Q: How does a nanobody grip a helical surface where glutamates and lysines, which favor water, lie among hydrophobic side chains? The target is a bacterial four helix bundle protein.

Target sequence: MKFEDLEVWKTSVELSILVYKQTKTLTDYGFKDQITRSALSIPSNIAEGFDRESNKETLYFLSVAKASCAELRTQIIIGEKVPFLNNEFSEYAKNETLKITTMLKALIRSRRSFN

Starting nanobody: EVQLVESGGGVVQPGGSLRLSCAASGFNIEFHTLYWYRQAAGIERELIASIKPAGRTYYADSVKGRFTISRDNSENTMYLQMNSLRAEDTGLYYCVKLFAGYTDPRDIEAYSHWGQGTLVTVSS

Structure prediction before any mutation:
């Protein structure tokens, strides 16, 4: 099974694309840099974990992806309130971070019980 | 409020093409999954295609390769291009959006906005 087949990877890539699009014209470069970095980290760490030979290393990268998702969710909430981000996008993105976290938790749990 | 208005249905011969439109108002289609359902006489409504905010699409096996879902965010309009039409494609075609706060397509039956439908007739 390739990491590109994972629903969680697909969902995190799609969210990353929209984060880039929604911050494209933002002039607060510190926020822009941090939120795009957090978004990219999710699918990047999922992919890296699935390329590892060791299940222990896979679990480590999946936990990093989950932490990055929490960071991104926080940045979306802040971005909505400042504001830096459109409200309708922010509602969509918050829902997607919840879905990604739920899927990562399930995947981590599954891999802990399976070797 | 939320409105979905389908258009573009009509009578067409087998092998022909039609393009359906769904004009949306009351929300920004860019940030919502939108669905096409169809209903033939005497049977249940069938999900035939959907499009997610980032553009990922779904197609039922019965239409895969023949139908293409798309949208134009600037016009707030979704489309269904239907090619190589068959008699079994005859039916009422609906544009559908889940209620605010619902994100699971299994909730479509009870918790969604439906357009009035546009009729497609494929006559031999």
């Amino acid at each position: 099974m390739k990491f590109e087949d994972l629903e969680v990877w697909k969902t995190s890539v799609e969210l990353s694309i929209l984060v880039y699009k929604q911050t494209k014209t933002l002039t607060d470069y510190g926020f822009k840099d941090q939120i795009t970095r957090s978004a990219l980290s999710i699918p990047s760490n999922i992919a890296e974990g699935f390329d590892r030979e060791s299940n222990k290393e896979t679990l480590y990268f999946l936990s990093v992806a989950k932490a990055s998702c929490a960071e991104l969710r926080t940045q979306i909430i802040i971005g909505e309130k400042v504001p830096f981000l459109n409200n309708e996008f922010s509602e969509y993105a918050k829902n997607e971070t919840l879905k990604i976290t739920t899927m990562l938790k399930a995947l981590i749990r599954s891999r802990r019980s399976f070797n | 409020e939320v409105q979905l208005v389908e258009s573009g249905g009509g009578v067409v011969q087998p092998g022909g093409s039609l393009r359906l439109s769904c004009a949306a108002s009351g929300f920004n289609i860019e940030f919502h999954t939108l669905y096409w359902y169809r209903q033939a006489a005497g049977i249940e409504r069938e999900l035939i295609a959907s499009i997610k905010p980032a553009g990922r699409t779904y197609y039922a096996d019965s239409v895969k390769g023949r139908f293409t879902i798309s949208r134009d965010n600037s016009e707030n309009t979704m489309y269904l291009q239907m090619n190589s039409l068959r008699a079994e494609d005859t039916g009422l075609y609906y544009c559908v959006k889940l209620f605010a706060g619902y994100t699971d397509p299994r909730d479509i039956e009870a918790y969604s906005h439906w357009g009035q439908g546009t009729l497609v007739t494929v006559s031999s």

A: It has to cover nonpolar surface while leaving charged groups either water or a partner. The structures and binding outcomes here are computed, not measured. Numbering runs sequentially along each chain, without an antibody scheme.

Q: With the starting design as the current lead, would F27P+F31W+R56G strengthen its grip?

A: No, the predicted grip is far weaker. In the lead's CDR1, F27 grazes target E88 and F31 rests against target Q22, E88 and F89. In CDR2, R56 forms salt bridges with target E7 and E14, which glycine cannot do. The variant has no reliable pose, so its contacts are unknown.

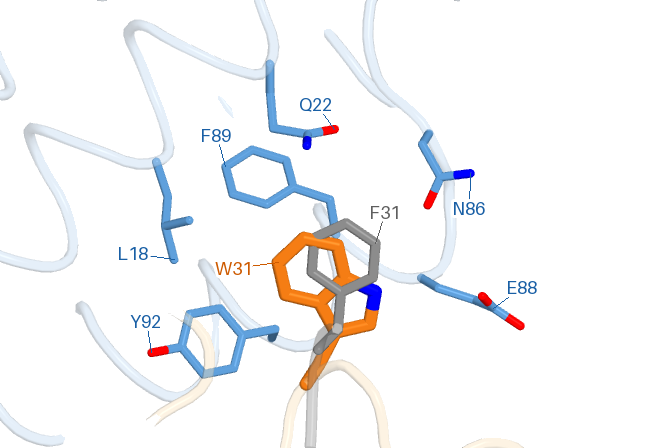
F31W near target Q22, E88 and F89, with the old side chain gray, the new one orange and target residues blue. In every panel, a dashed line is a polar contact in that particular model; a bond that most other predictions lack is treated as absent in the text.

Q: I only have budget for improvements. Does F27Y+N28R+F31Y qualify?

A: It doesn't; predicted binding drops sharply. Both rings gain a hydroxyl, and arginine replaces N28, which has a backbone hydrogen bond to target E88. Burying a hydroxyl at binder position 31 may be costly, but there is no dependable pose to confirm that.

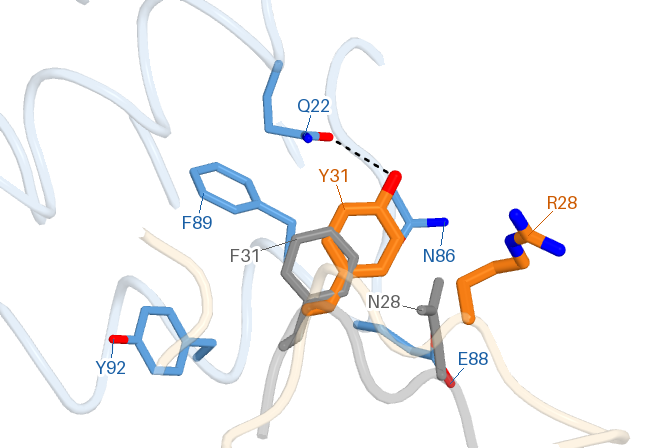
F31Y and N28R near target Q22, E88 and F89.

Q: Say whether F31H+K52N+P53A raises binding.

A: It doesn't; modelled binding is far lower, and the pose is uncertain. Position 31 becomes more polar, K52 loses the charge that pairs with target E7 and E14, and P53 loses the ring that lies against target Y92. Any of these could contribute.

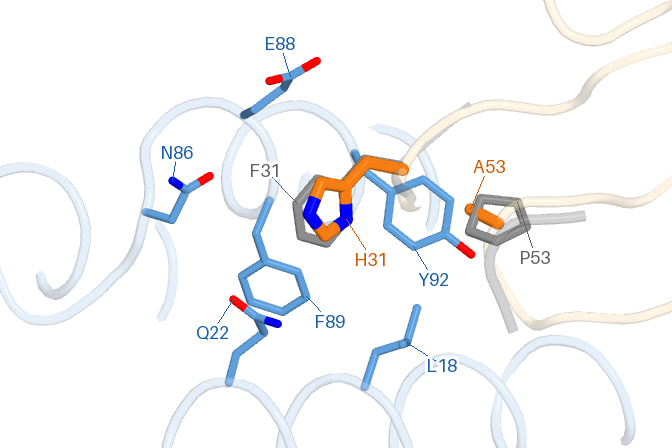
F31H and P53A, laid onto the earlier design's pose, near target L18, F89 and Y92.

Q: Classify K52R+A54L as affinity-enhancing, affinity-reducing or neutral.

A: Affinity-enhancing in the prediction, so it becomes the current lead. Where K52 pairs with target E7 and E14, R52 bridges target E14 and E96 and hydrogen-bonds to target Y92, despite the nearby positive charge of target K99. L54 keeps alanine's contacts with target E14 and L18 and also reaches I17. Elsewhere, binder F31 gains target Y92, while binder H32 loses its hydrogen bond to target E88. Arginine's broad charged tip and leucine's larger nonpolar surface plausibly both help, though their effects are not separated.

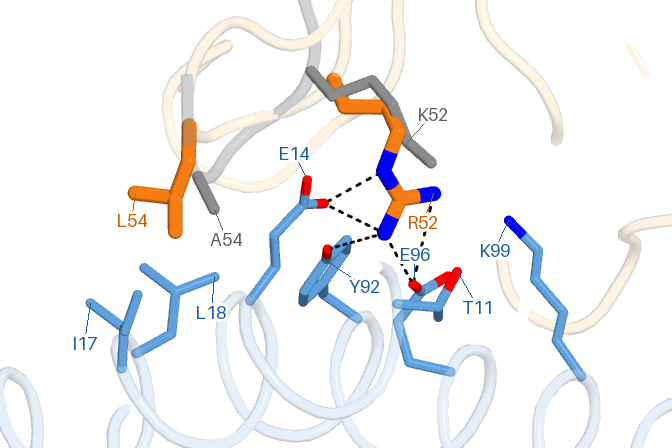
K52R and A54L near target E14, I17, L18, Y92 and E96.

Q: What does N28S+S112G do to affinity?

A: It raises predicted affinity, and both replacements join the current lead. S28 only brushes target E88, giving up the backbone hydrogen bond, and position 112 in CDR3 has no lasting target contact before or after. The contacts don't explain this gain.

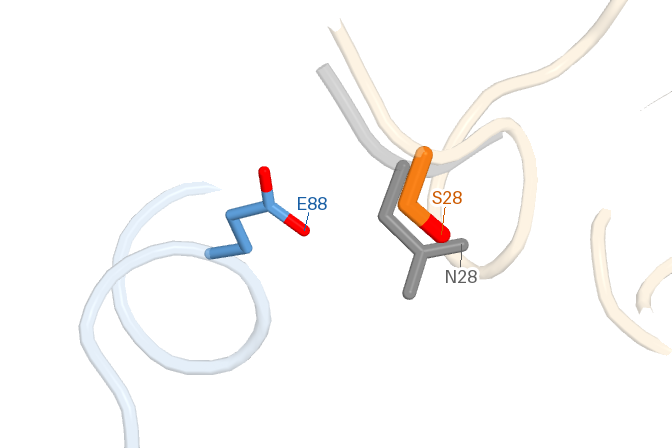
N28S beside target E88.

Q: Is F31D+L54Q+R56K predicted to be the better binder?

A: No, far worse, with no trustworthy pose. Aspartate would bring negative charge toward target E88, and glutamine would set a polar group against target I17 and L18, where leucine fits. Lysine keeps the charge of R56 but may not reproduce its salt bridges.

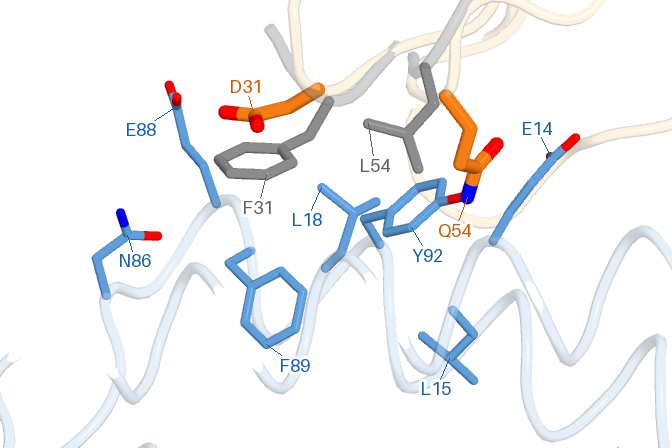
F31D and L54Q, laid onto the earlier design's pose, near target E14, L18, E88 and F89.

Q: Would F31M+R56E tighten the grip?

A: No, it is expected to loosen it greatly, and no clear pose emerges. Methionine lacks the flat ring that meets target F89 and Y92. Glutamate at binder position 56 would probably repel target E7 and E14, the partners of the arginine it replaces.

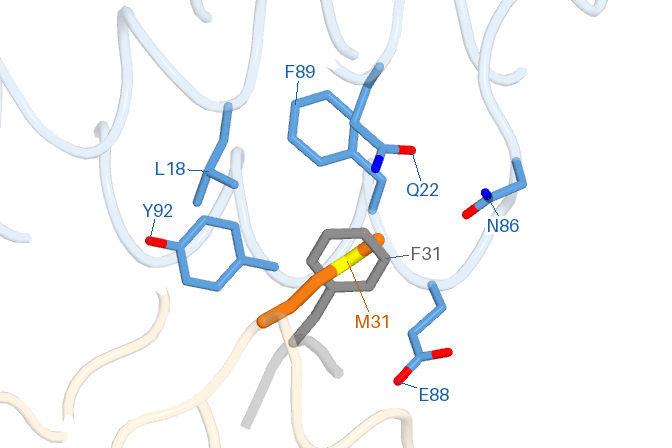
F31M near target Q22, F89 and Y92.

Q: Does F31R+G101Q earn a place in my budget?

A: It doesn't; computed binding falls steeply. R31 forms a salt bridge with target E88 but gives up target Q22, F89 and Y92. In CDR3, Q101 loses glycine's faint contact with target E91 and N95, and T103 comes away from target N95 and K99. New hydrogen bonds from binder S28 and H32 to target E88 apparently cannot repay the lost packing.

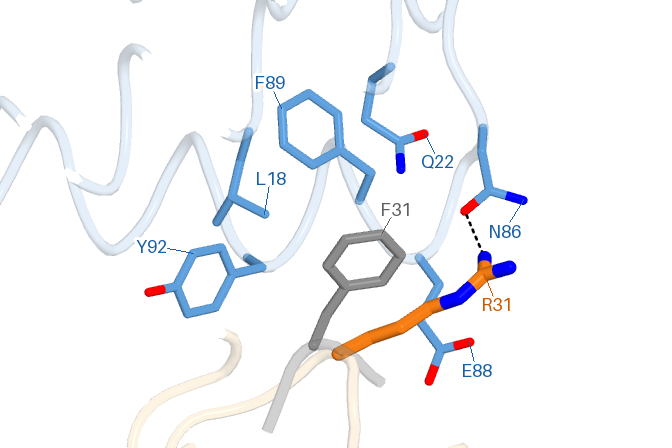
F31R near target E88, F89 and Y92.

Q: Tell me whether E30Y+F31S raises binding.

A: It doesn't; predicted binding is much lower. E30 only skims target Q22, and Y30 finds no stable partner. Small S31 retains just target E88 from phenylalanine's patch. That loss is the likelier cause, and the result is poor despite new polar contacts, including a salt bridge from binder K97 to target E91.

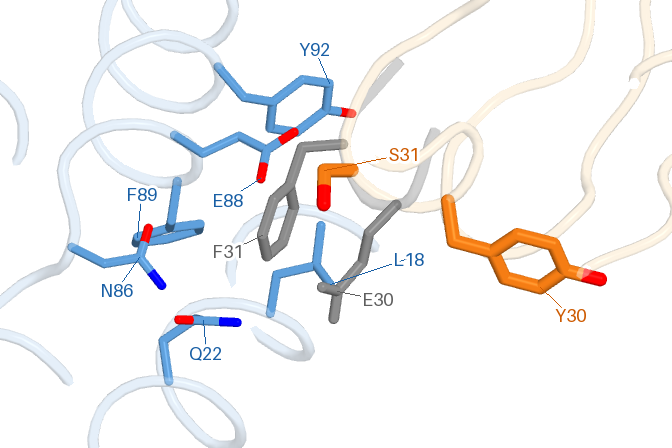
F31S and E30Y near target Q22, E88, F89 and Y92.

Q: How would you classify F31M+R52K+L54S?

A: Strongly affinity-reducing, as modelled, with the pose unresolved. It removes the ring at binder position 31, the arginine spanning target E14 and E96, and the leucine covering target I17 and L18. Poorer packing is a reasonable inference.

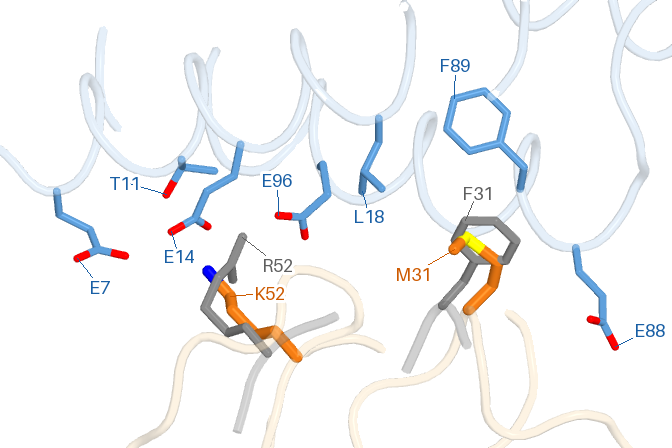
F31M and R52K near target E14, E88, F89 and E96.

Q: What happens to affinity with H32N+F99K+A100K?

A: It is predicted to rise, making this the current lead. A100 hardly reaches target E91, whereas K100 lies against it and forms a salt bridge. N32 lightly touches target Y92, where H32 has no steady contact, and binder position 99 stays unengaged. Binder G101 and Y102 gain backbone hydrogen bonds to target N95 as binder T103 leaves it, and binder R52 regains its bond to target Y92. The new charge pair may anchor CDR3, but this round does not isolate it.

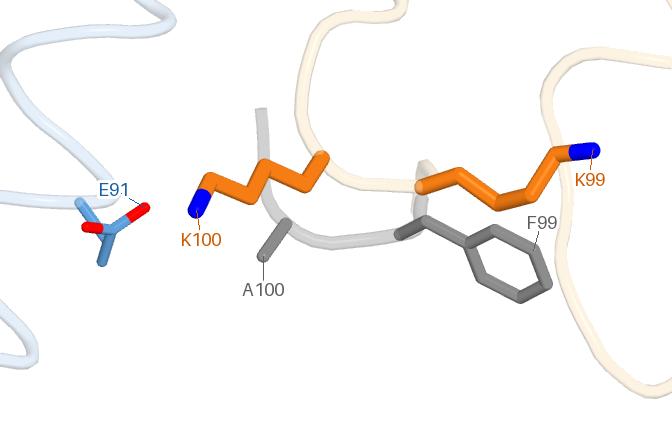
A100K and F99K with target E91, the old binder laid onto the new pose.

Q: Is S28T+R56W predicted to bind better?

A: No, far worse. T28 adds packing and a hydrogen bond at target E88. W56 lies against target V13, E14 and I17 but forfeits arginine's salt bridges to target E7 and E14. Binder R52 picks up target E7 and loses its bond to target Y92. This suggests that charge serves position 56 better than bulk, even with target K10 close by.

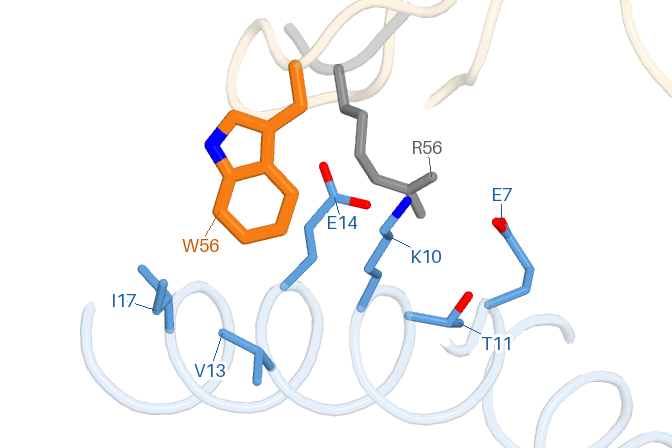
R56W near target E7, K10, V13, E14 and I17.

Q: Would S28H+N32W+G101I strengthen the hold on the target?

A: No, the modelled hold weakens. H28 and W32 hydrogen-bond to target E88, and W32 presses against target E91 and Y92. I101 exchanges glycine's backbone hydrogen bond to target N95 for packing against target N95 and L98. Meanwhile binder F31 loses target Q22 and Y92, and binder R52 loses its bond to that tyrosine. The larger side chains may be displacing better contacts.

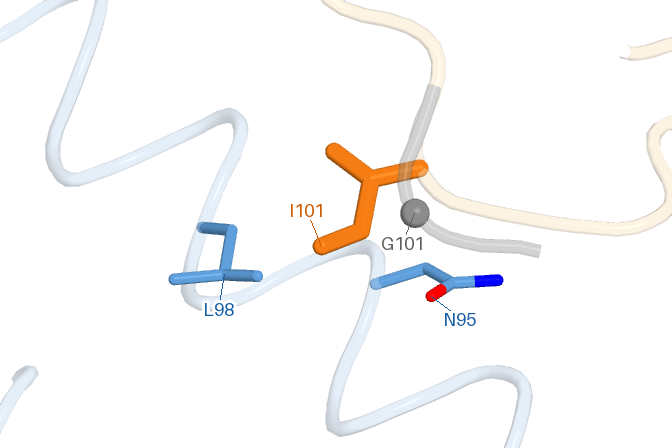
G101I beside target N95 and L98.

Q: On the same budget, does F31Q+K100N+Y102N qualify?

A: It doesn't; predicted binding goes down. Q31 holds only target E88, and N100 touches target E91 without a salt bridge. N102 hydrogen-bonds to target R73, while the backbone bonds from CDR3 to target N95 disappear. Losses in both loops probably outweigh the hydrogen bonds gained elsewhere.

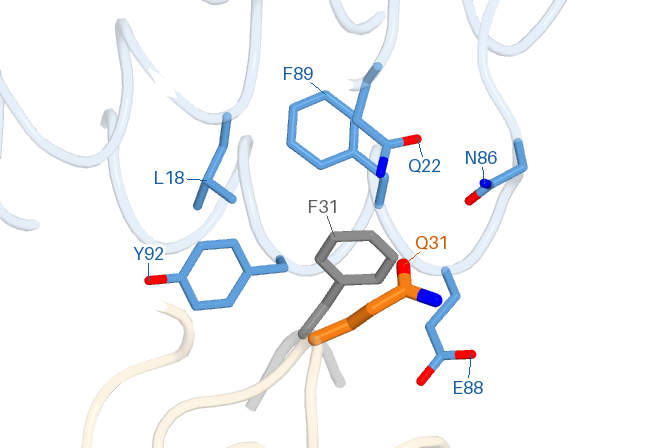
F31Q near target Q22, E88, F89 and Y92.

Q: Say whether F31W+G101N improves binding.

A: It doesn't; computed binding is far lower. W31 keeps phenylalanine's partners and adds target L18, so its contacts alone don't explain the drop. N101 scarcely meets target N95, the backbone bonds from binder positions 101 and 102 are gone, and binder R52 no longer packs against target E14. Either an oversized ring or the loss of glycine's flexibility could be responsible.

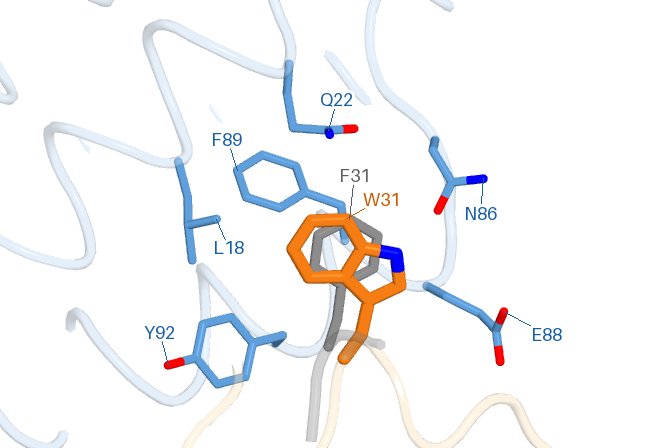
F31W near target L18, Q22, F89 and Y92.

Q: Is L54V+K100H affinity-enhancing, affinity-reducing or neutral?

A: Affinity-reducing, by prediction. The shorter V54 keeps target E14 and L18 but misses I17. H100 still lies against target E91, with a hydrogen bond in place of the salt bridge, as suits a mostly uncharged side chain. Reach and charge may both matter.

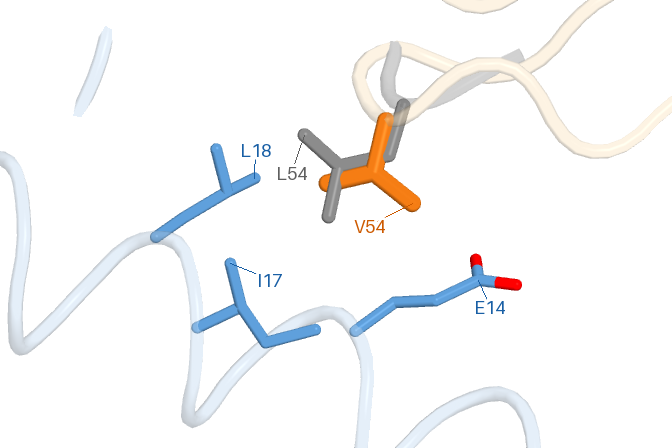
L54V near target E14, I17 and L18.

Q: Which design comes out best overall?

A: The one carrying K52R+A54L, N28S+S112G and H32N+F99K+A100K. It is predicted to bind far better than the start, with a confidently modelled interface.

Final sequence: EVQLVESGGGVVQPGGSLRLSCAASGFSIEFNTLYWYRQAAGIERELIASIRPLGRTYYADSVKGRFTISRDNSENTMYLQMNSLRAEDTGLYYCVKLKKGYTDPRDIEAYGHWGQGTLVTVSS

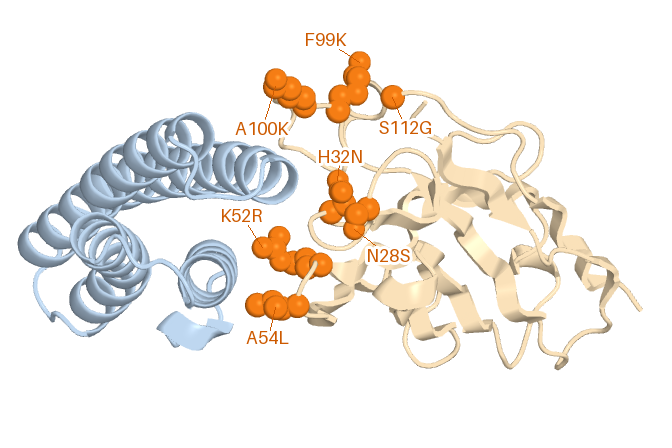
The whole final complex, target pale blue and binder pale orange, with side chains that differ from the start as orange spheres.

Q: What does this target want from a binder?

A: The predictions favor fitted hydrophobic side chains alongside positive ones that reach the glutamates. Binder F31 covers target Q22, E88, F89 and Y92, binder P53 meets target Y92, and binder L54 spans target E14, I17 and L18. For charge, they favor R52 against target E14 and E96, R56 against target E7 and E14, and K100 against target E91. In CDR3, G101 and Y102 make backbone hydrogen bonds to target N95, and T103 rests on target L98 and K99.

They disfavor variants that replace F31, even with another aromatic, or that replace R56 or G101. The same goes for swapping L54 for something shorter or polar, or removing the charge of K100. These replacements all come in combinations, so each preference is an inference. Extra contacts are a poor guide when they cost the existing packing, salt bridges or backbone bonds.